The starting design is a nanobody that rests against the helices of its target, an Hpt domain-containing protein from Cryobacterium. All structures and binding effects described here come from computation, not measurement.

Target sequence: MSSLVDPATLQRLRRDLGGDVAIQNRFVNDFLDLWHNRELRLCRALATADLEDADIVLLSIRSSSQMLGAVRLENTAGLLHRTLKDQDLPGCRQQLPRLAAVATDTCLALSRYIAR

Starting nanobody: QVQLQESGGGLVQAGGSLRLSCTVSGRIDDNAQLGWFRQAAGKGREFVAAMIWRYGITYHTDSVKGRFTISKDSAKNTMYLQMNSLKPEDTAVYYCAHRVDYGLNDPESKYRNWGQGTQVTVSS

The predicted pose of the binder on its target:
Amino acid sequence: MSSLVDPATLQRLRRDLGGDVAIQNRFVNDFLDLWHNRELRLCRALATADLEDADIVLLSIRSSSQMLGAVRLENTAGLLHRTLKDQDLPGCRQQLPRLAAVATDTCLALSRYIAR
Amino acid sequence: QVQLQESGGGLVQAGGSLRLSCTVSGRIDDNAQLGWFRQAAGKGREFVAAMIWRYGITYHTDSVKGRFTISKDSAKNTMYLQMNSLKPEDTAVYYCAHRVDYGLNDPESKYRNWGQGTQVTVSS
């Protein structure tokens, strides 16, 4: 199984932040703390056909995943986001279980990163 | 919808200081990023500094590093740009901008909402 989180990206983030591990850990902890609410917000937006709110949530998921090297989550959210831009709400809803599963694994991997 | 209003521009002598303000109306999402850009006459718009709003994490272009500091007042929904040791080449219209996501090496095309700009003129 490939890494869910790219260590080189995390090293690059730390370098871009001037080597400050505490700031990097803030990014990771905030990602973990926000995930549950992001998932609920996305589910609600798709269930109520709120395309604008779904767009905002997906942008947030993609940017935070890219920053932390969560490549699989970034790609999975990207696919869902492209489906949203085609205004295919049933297709978006069909992708939610895979997004949630990838996100669960991603959050676990990030939790282990900051616990060491 | 986010709306942005800059203030604090003006005329200042080289070596002087100015503080620009960008007041944001509307909701600022968790991962929102606010940035400062500037455009000198006859040139393209260039990135100056940005802040990831929730975390207060900032970064600056190399040419202003050590001279400019970006900060915020969350209670006032306001971002600031403190500009010290100003040089004539800092003369430009300064814009604040908002995006709903973030990134450290940002093209301006990522920013969806822009203020009208405030003129900063640094005399020699």

Residues are numbered sequentially along each chain, not by an antibody scheme. In the binder's CDR1, Asp29 forms a salt bridge with target Arg41, while Asn31 hydrogen-bonds to Arg38 and touches Ser60. In CDR2, Ile52, Tyr55 and Ile57 gather around target Phe27. In CDR3, Val100 and Asp101 lie against target Leu59, Tyr102 and Leu104 meet Met67, and Arg112 pairs with Asp55.

Each variant makes a substitution in the binder and is compared with the incumbent, the best design so far, which is initially the starting one.

## Variant 1

Problem: What does I52W, in CDR2, do to predicted binding?

Solution: It is predicted to impair binding. Ile52 lies against target Phe27, whereas the tryptophan variant cannot be placed reliably on the target. The much larger indole may crowd this spot.

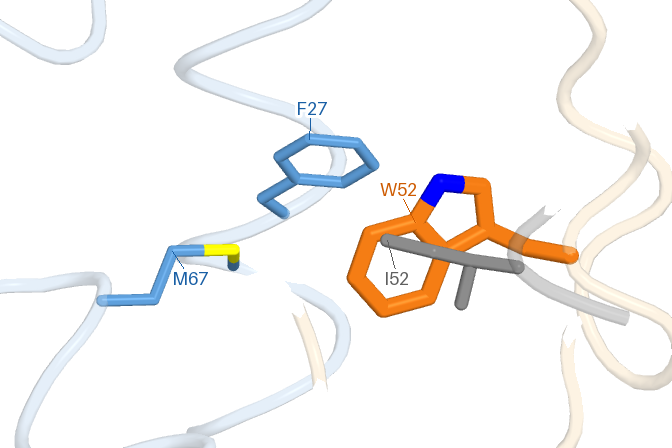
I52W near target Phe27 and Met67, with the old side chain gray, the new one orange and target residues blue. The close-ups each come from a single predicted structure, whose polar contacts are dashed; the text counts only contacts that most of the models share.

## Variant 2

Problem: How does Y55W, also in CDR2, fare?

Solution: It underperforms in silico. Tyr55 rests on target Phe27 and Asp30, and with tryptophan the binding position becomes uncertain. Aromatic character alone seems insufficient here.

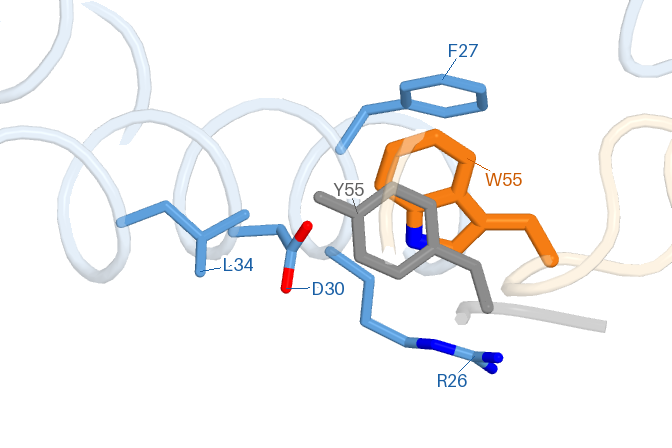
Y55W with target Arg26, Phe27, Asp30 and Leu34.

## Variant 3

Problem: What follows from L104S in CDR3?

Solution: Predicted affinity falls sharply. Leu104 touches target Asp16 and Met67, while the serine variant has no dependable docking arrangement. A small polar side chain probably leaves that surface uncovered.

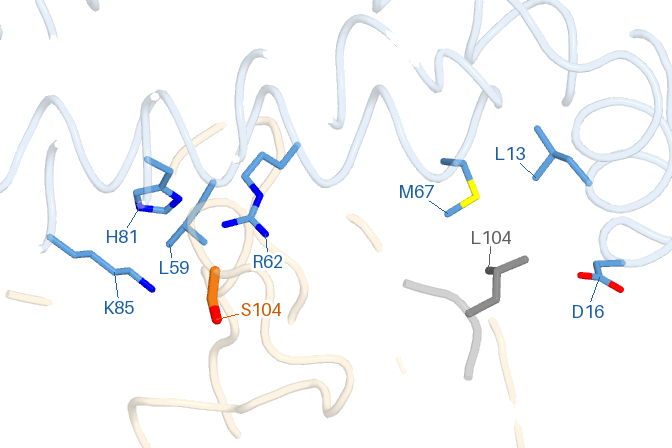
L104S overlaid on the earlier design's pose, with target residues including Leu13, Asp16 and Met67.

## Variant 4

Problem: How does L104R, a positive charge at the same position, compare?

Solution: Predicted affinity is about level, and the incumbent stays. Arginine forms a salt bridge with target Asp16, but gives up Met67 and approaches the like-charged Arg12. Elsewhere, binder Ile57 gains target Leu17, while Ile52 leaves Phe27 and the Asp29 bridge to target Arg41 breaks. The gains and losses appear to cancel.

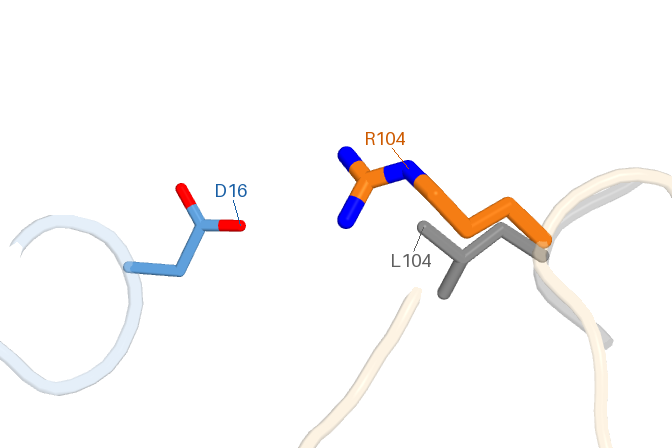
L104R beside target Asp16, with the old binder overlaid on the new pose.

## Variant 5

Problem: What is the effect of Y102L in CDR3?

Solution: The variant is a poorer predicted binder. Tyr102 spans target Phe27, Ser64 and Met67, and with leucine no clear binding mode emerges. Leucine remains hydrophobic, but may lack the reach or polar tip this site suits.

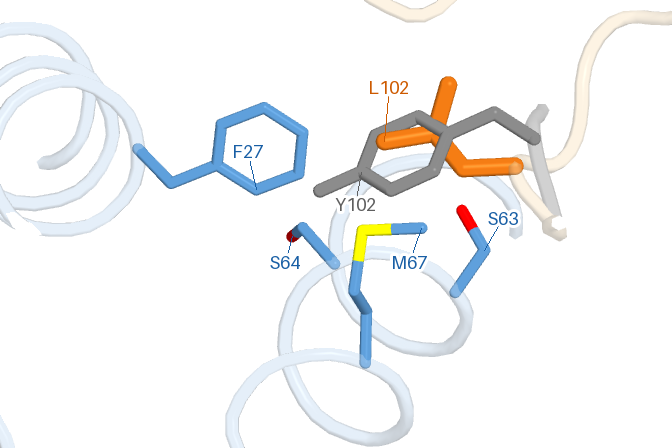
Y102L among target Phe27, Ser63, Ser64 and Met67.

## Variant 6

Problem: I57V shortens a CDR2 side chain by one carbon. What happens?

Solution: Predicted affinity rises sharply, and this variant becomes the incumbent. Isoleucine touches target Ile23 and Phe27; valine keeps Phe27 and exchanges Ile23 for Leu17. The smaller branched group may settle more comfortably into this hydrophobic patch, although the exchange alone does not explain so large a gain.

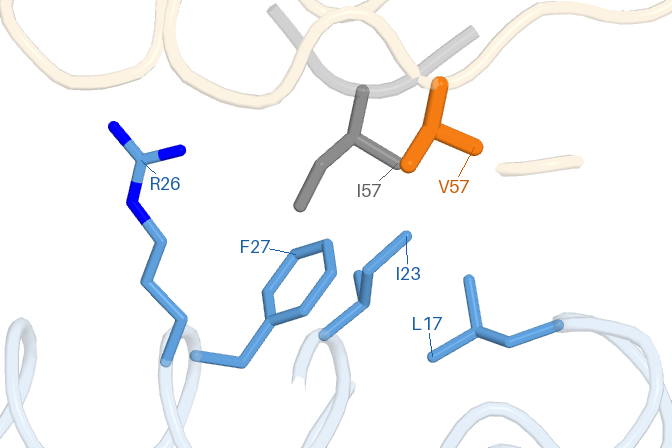
I57V with target Leu17, Ile23, Arg26 and Phe27.

## Variant 7

Problem: With Val57 carried forward, what does Y102F do?

Solution: The variant is much less likely to bind, by the model. Phenylalanine keeps tyrosine's contacts with target Phe27 and Met67 but loses Ser64. Only the hydroxyl has been removed, so its polarity or extra reach probably matters, though no hydrogen bond from it is evident.

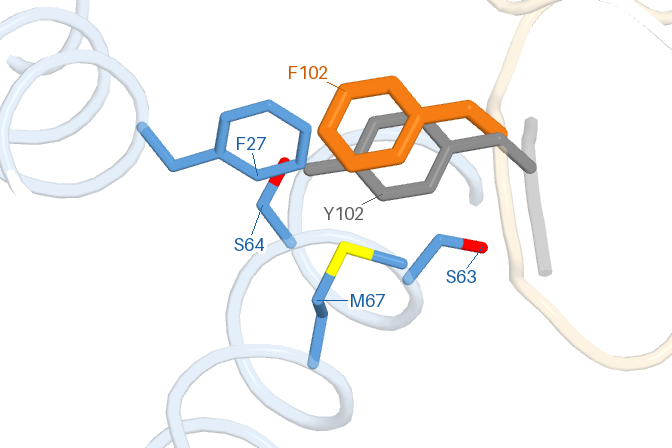
Y102F beside target Phe27, Ser63, Ser64 and Met67.

## Variant 8

Problem: How does the flexible side chain of Y102M perform?

Solution: It underperforms the incumbent in silico. Methionine reaches target Phe27, Ser64 and Met67 just as tyrosine does, so the contacts do not explain the drop. Touching the same residues need not mean fitting them equally well.

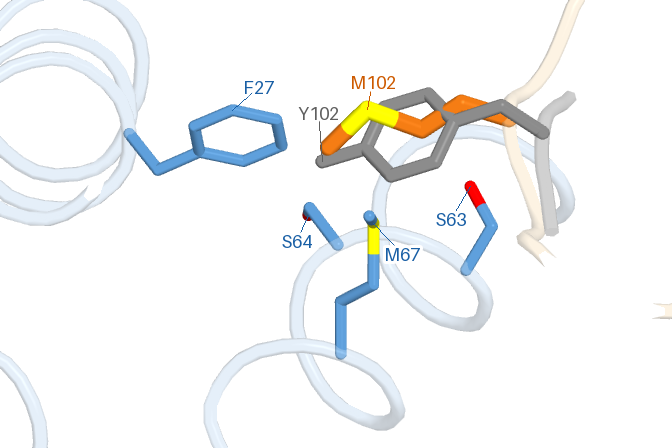
Y102M with target Phe27, Ser63, Ser64 and Met67.

## Variant 9

Problem: What does N31T, in CDR1, change?

Solution: It is predicted to improve binding and is carried forward. In the design it replaces, Asn31 hydrogen-bonds to target Arg38, Ser63 and the Ser60 backbone. Threonine confines itself to Ser60, touching it and hydrogen-bonding to it. Meanwhile, binder Asp30 gains a salt bridge with target Arg38, and binder Tyr102 takes over from Asp101 against target Ser63. The compact threonine may help by freeing Arg38 for a charged partner.

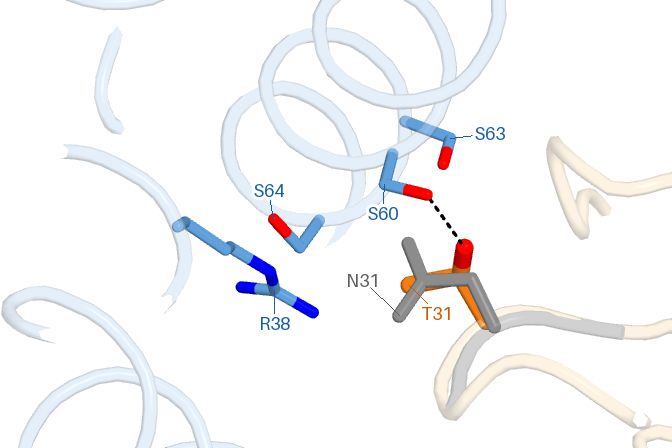
N31T near target Arg38, Ser60, Ser63 and Ser64.

## Variant 10

Problem: The incumbent now carries I57V+N31T. How does T31L compare?

Solution: It is a far poorer predicted binder. Thr31 hydrogen-bonds to target Ser60, and with leucine the complex cannot be modelled with assurance. Leucine's side chain offers no hydrogen bond and is probably too bulky or too oily for this serine-lined spot.

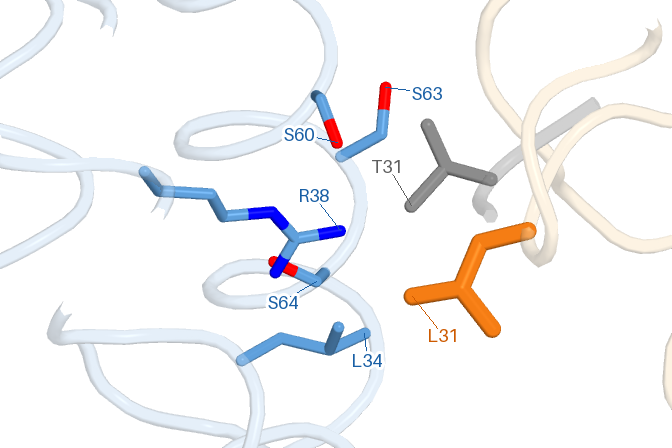
T31L with target Leu34, Arg38, Ser60, Ser63 and Ser64.

## Variant 11

Problem: What is the result of N105K in CDR3?

Solution: Predicted affinity falls steeply. Asn105 makes no consistent contact with the target, yet the lysine variant lacks a trustworthy placement. The contacts offer no explanation; the added charge might disturb the loop.

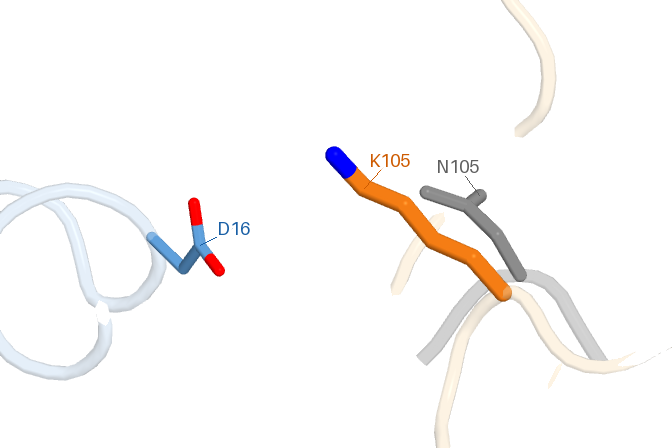
N105K near target Asp16.

## Variant 12

Problem: How does Y102L fare with Val57 and Thr31 in place?

Solution: It is predicted to impair binding severely. Tyr102 now covers target Phe27, Ser63, Ser64 and Met67. Leucine retains Ser64 and Met67 and makes a backbone hydrogen bond to Ser63, but no longer reaches Phe27. That loss may contribute, though Phe and Met at this position kept Phe27 and still fell short in the predictions.

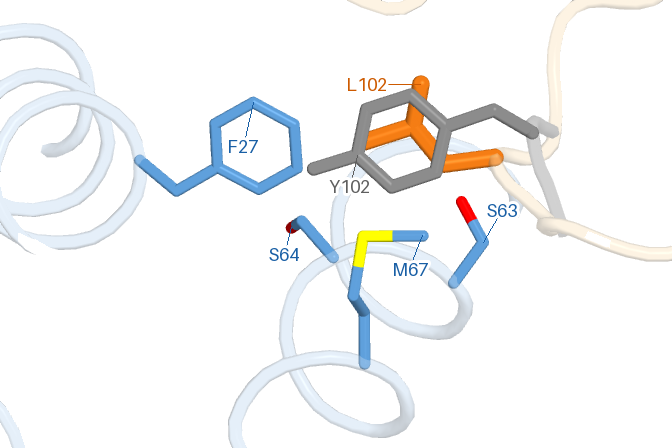
Y102L beside target Phe27, Ser63, Ser64 and Met67.

## Variant 13

Problem: What does Y55V do in CDR2?

Solution: The variant is less likely to bind, by the model. In the incumbent, Tyr55 lies against target Arg26, Phe27 and Asp30 and hydrogen-bonds to that aspartate. Valine touches the same residues, but trades this bond for one from its backbone to Arg26. Binder Arg54 and Asp101 gain target Leu34 and Ser63 respectively, while binder Val57 loses Leu17 and Tyr102 loses Ser63. The new contacts seem not to repay the losses.

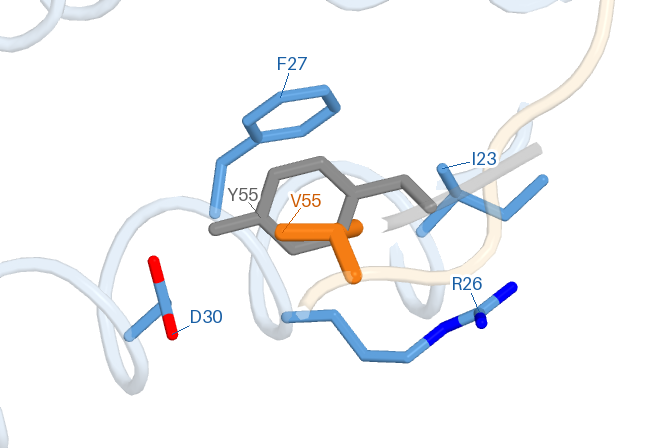
Y55V with target Ile23, Arg26, Phe27 and Asp30.

## Variant 14

Problem: What does Y102F do now that Thr31 is present?

Solution: It underperforms by a wide margin in silico. Where tyrosine spans target Phe27, Ser63, Ser64 and Met67, phenylalanine leaves the binder's placement in doubt. A large predicted loss in both backgrounds strengthens the case for the hydroxyl.

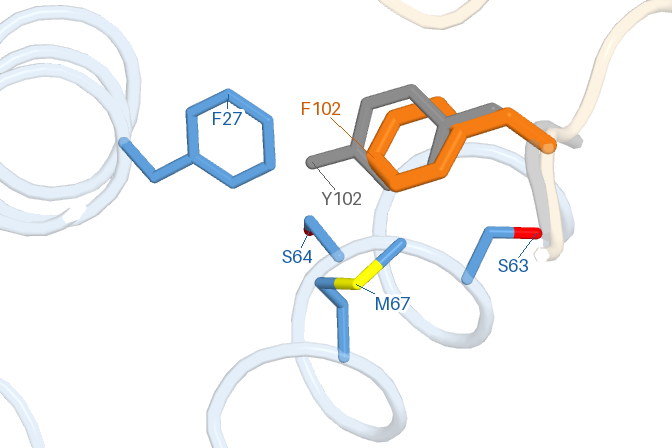
Y102F among target Phe27, Ser63, Ser64 and Met67.

## Variant 15

Problem: Y55F removes the hydroxyl from a CDR2 tyrosine. What is the effect?

Solution: Predicted affinity falls markedly. The ring still meets target Arg26, Phe27 and Asp30, but the hydrogen bond to Asp30 disappears, and binder Tyr102 loses target Ser63. The missing bond is a likely cause. Valine also lacks it yet suffers less, perhaps because its backbone bond partly compensates.

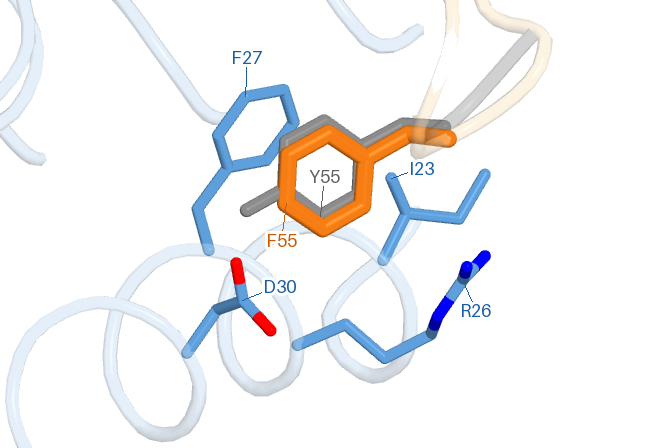
Y55F beside target Ile23, Arg26, Phe27 and Asp30.

## Variant 16

Problem: How does N105Q, in CDR3, compare?

Solution: Predicted binding is essentially unchanged, so the incumbent stays. Neither asparagine nor glutamine engages the target consistently. Given the result with lysine, this position seems to tolerate a longer neutral amide more readily than a positive charge.

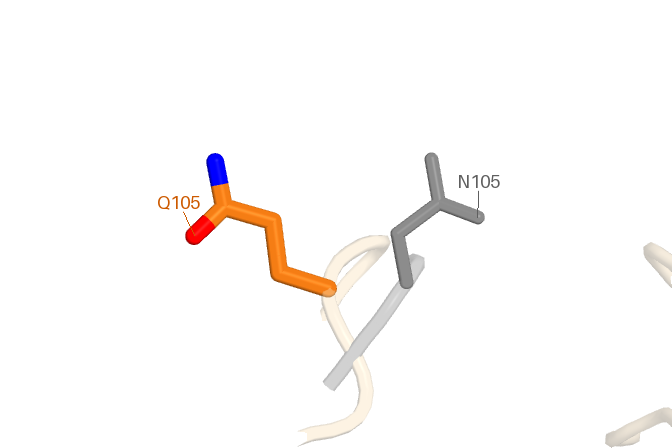
N105Q, with no target residue close enough to be drawn.

## Variant 17

Problem: What follows from Y55A?

Solution: The variant is a much poorer predicted binder, and its position on the target is unresolved. Alanine has neither the ring that covers target Arg26 and Phe27 nor the hydroxyl that suits target Asp30, so it probably leaves CDR2 with too little grip.

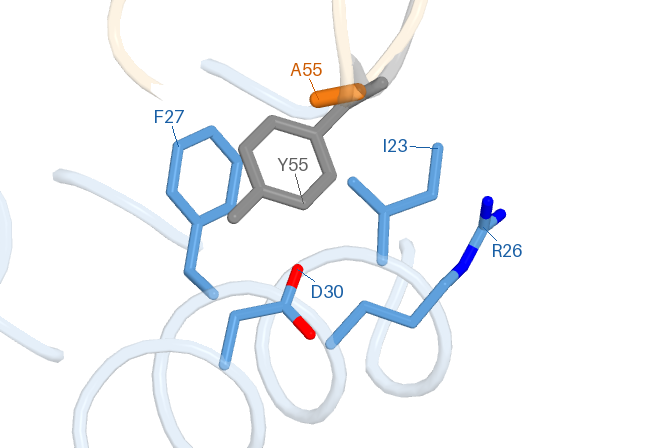
Y55A overlaid on the earlier design's pose, with target Ile23, Arg26, Phe27 and Asp30.

## Variant 18

Problem: What does L104F do in CDR3?

Solution: It outperforms the incumbent in silico and takes its place. By this stage Leu104 touches only target Asp16. Phenylalanine keeps that contact and regains Met67, although binder Val57 loses target Phe27. Aromatic rings sit well against methionine, and this one plausibly covers surface that serine cannot and that arginine leaves for a salt bridge.

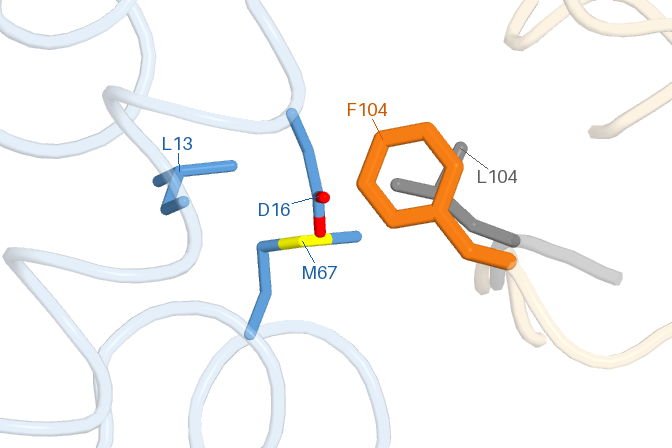
L104F with target Leu13, Asp16 and Met67.

## Variant 19

Problem: With Phe104 carried forward, how does D30S in the binder's CDR1 fare?

Solution: It performs about equally in silico and is not adopted. Binder Asp30 touches target Leu34 and forms a salt bridge with Arg38. Serine drops Leu34 and hydrogen-bonds to Arg38 instead, while binder Arg54 gains a backbone hydrogen bond to target Arg26. A neutral partner for Arg38 appears adequate, which suggests that the salt bridge is not the whole reason for the predicted benefit of N31T.

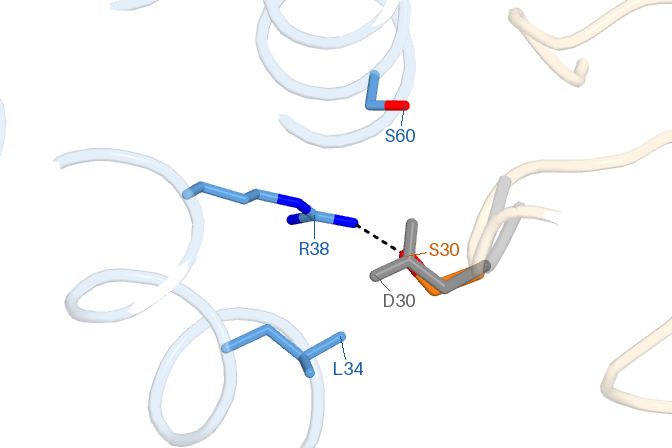
D30S near target Leu34, Arg38 and Ser60.

## The resulting design

The best design overall carries I57V+N31T+L104F. It is a far better predicted binder than the starting nanobody, and its interface is modelled with confidence.

Final sequence: QVQLQESGGGLVQAGGSLRLSCTVSGRIDDTAQLGWFRQAAGKGREFVAAMIWRYGVTYHTDSVKGRFTISKDSAKNTMYLQMNSLKPEDTAVYYCAHRVDYGFNDPESKYRNWGQGTQVTVSS

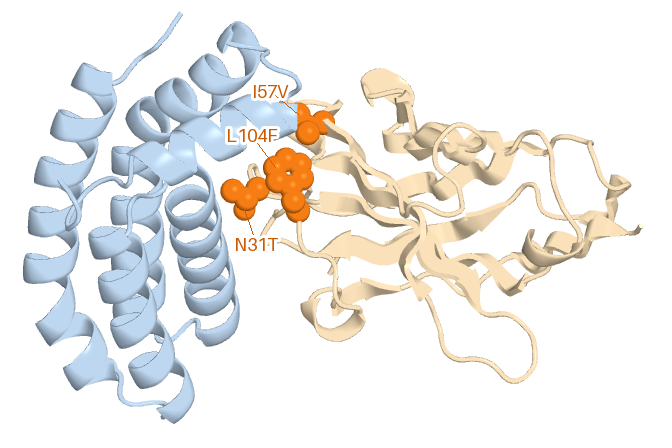
The whole final complex, with the target pale blue, the binder pale orange and the side chains that differ from the start as orange spheres.

The predictions favor tyrosine at binder positions 55 and 102, on the surface around target Phe27. Tyr55 combines a ring with a hydrogen bond to target Asp30, and Tyr102 stretches from Phe27 to Ser63, Ser64 and Met67. Every replacement tried at either position lowers predicted affinity, and phenylalanine does so sharply.

Around these anchors, the model prefers a small branched hydrophobe at 57, valine against target Leu17; a compact polar residue at 31, threonine against Ser60; and an aromatic ring at 104, phenylalanine against Asp16 and Met67. Binder position 30 can meet target Arg38 with either aspartate or serine. The final model also pairs binder Asp29, Arg54 and Arg112 with target Arg41, Asp30 and Asp55 respectively, and rests binder Val100 and Asp101 on target Leu59, though no variant tests those positions.

The predictions argue against tryptophan at binder position 52, leucine at 31, serine at 104 and lysine at 105. Overall, they favor keeping both tyrosines intact and matching the size and polarity of the surrounding side chains to the patch each one faces.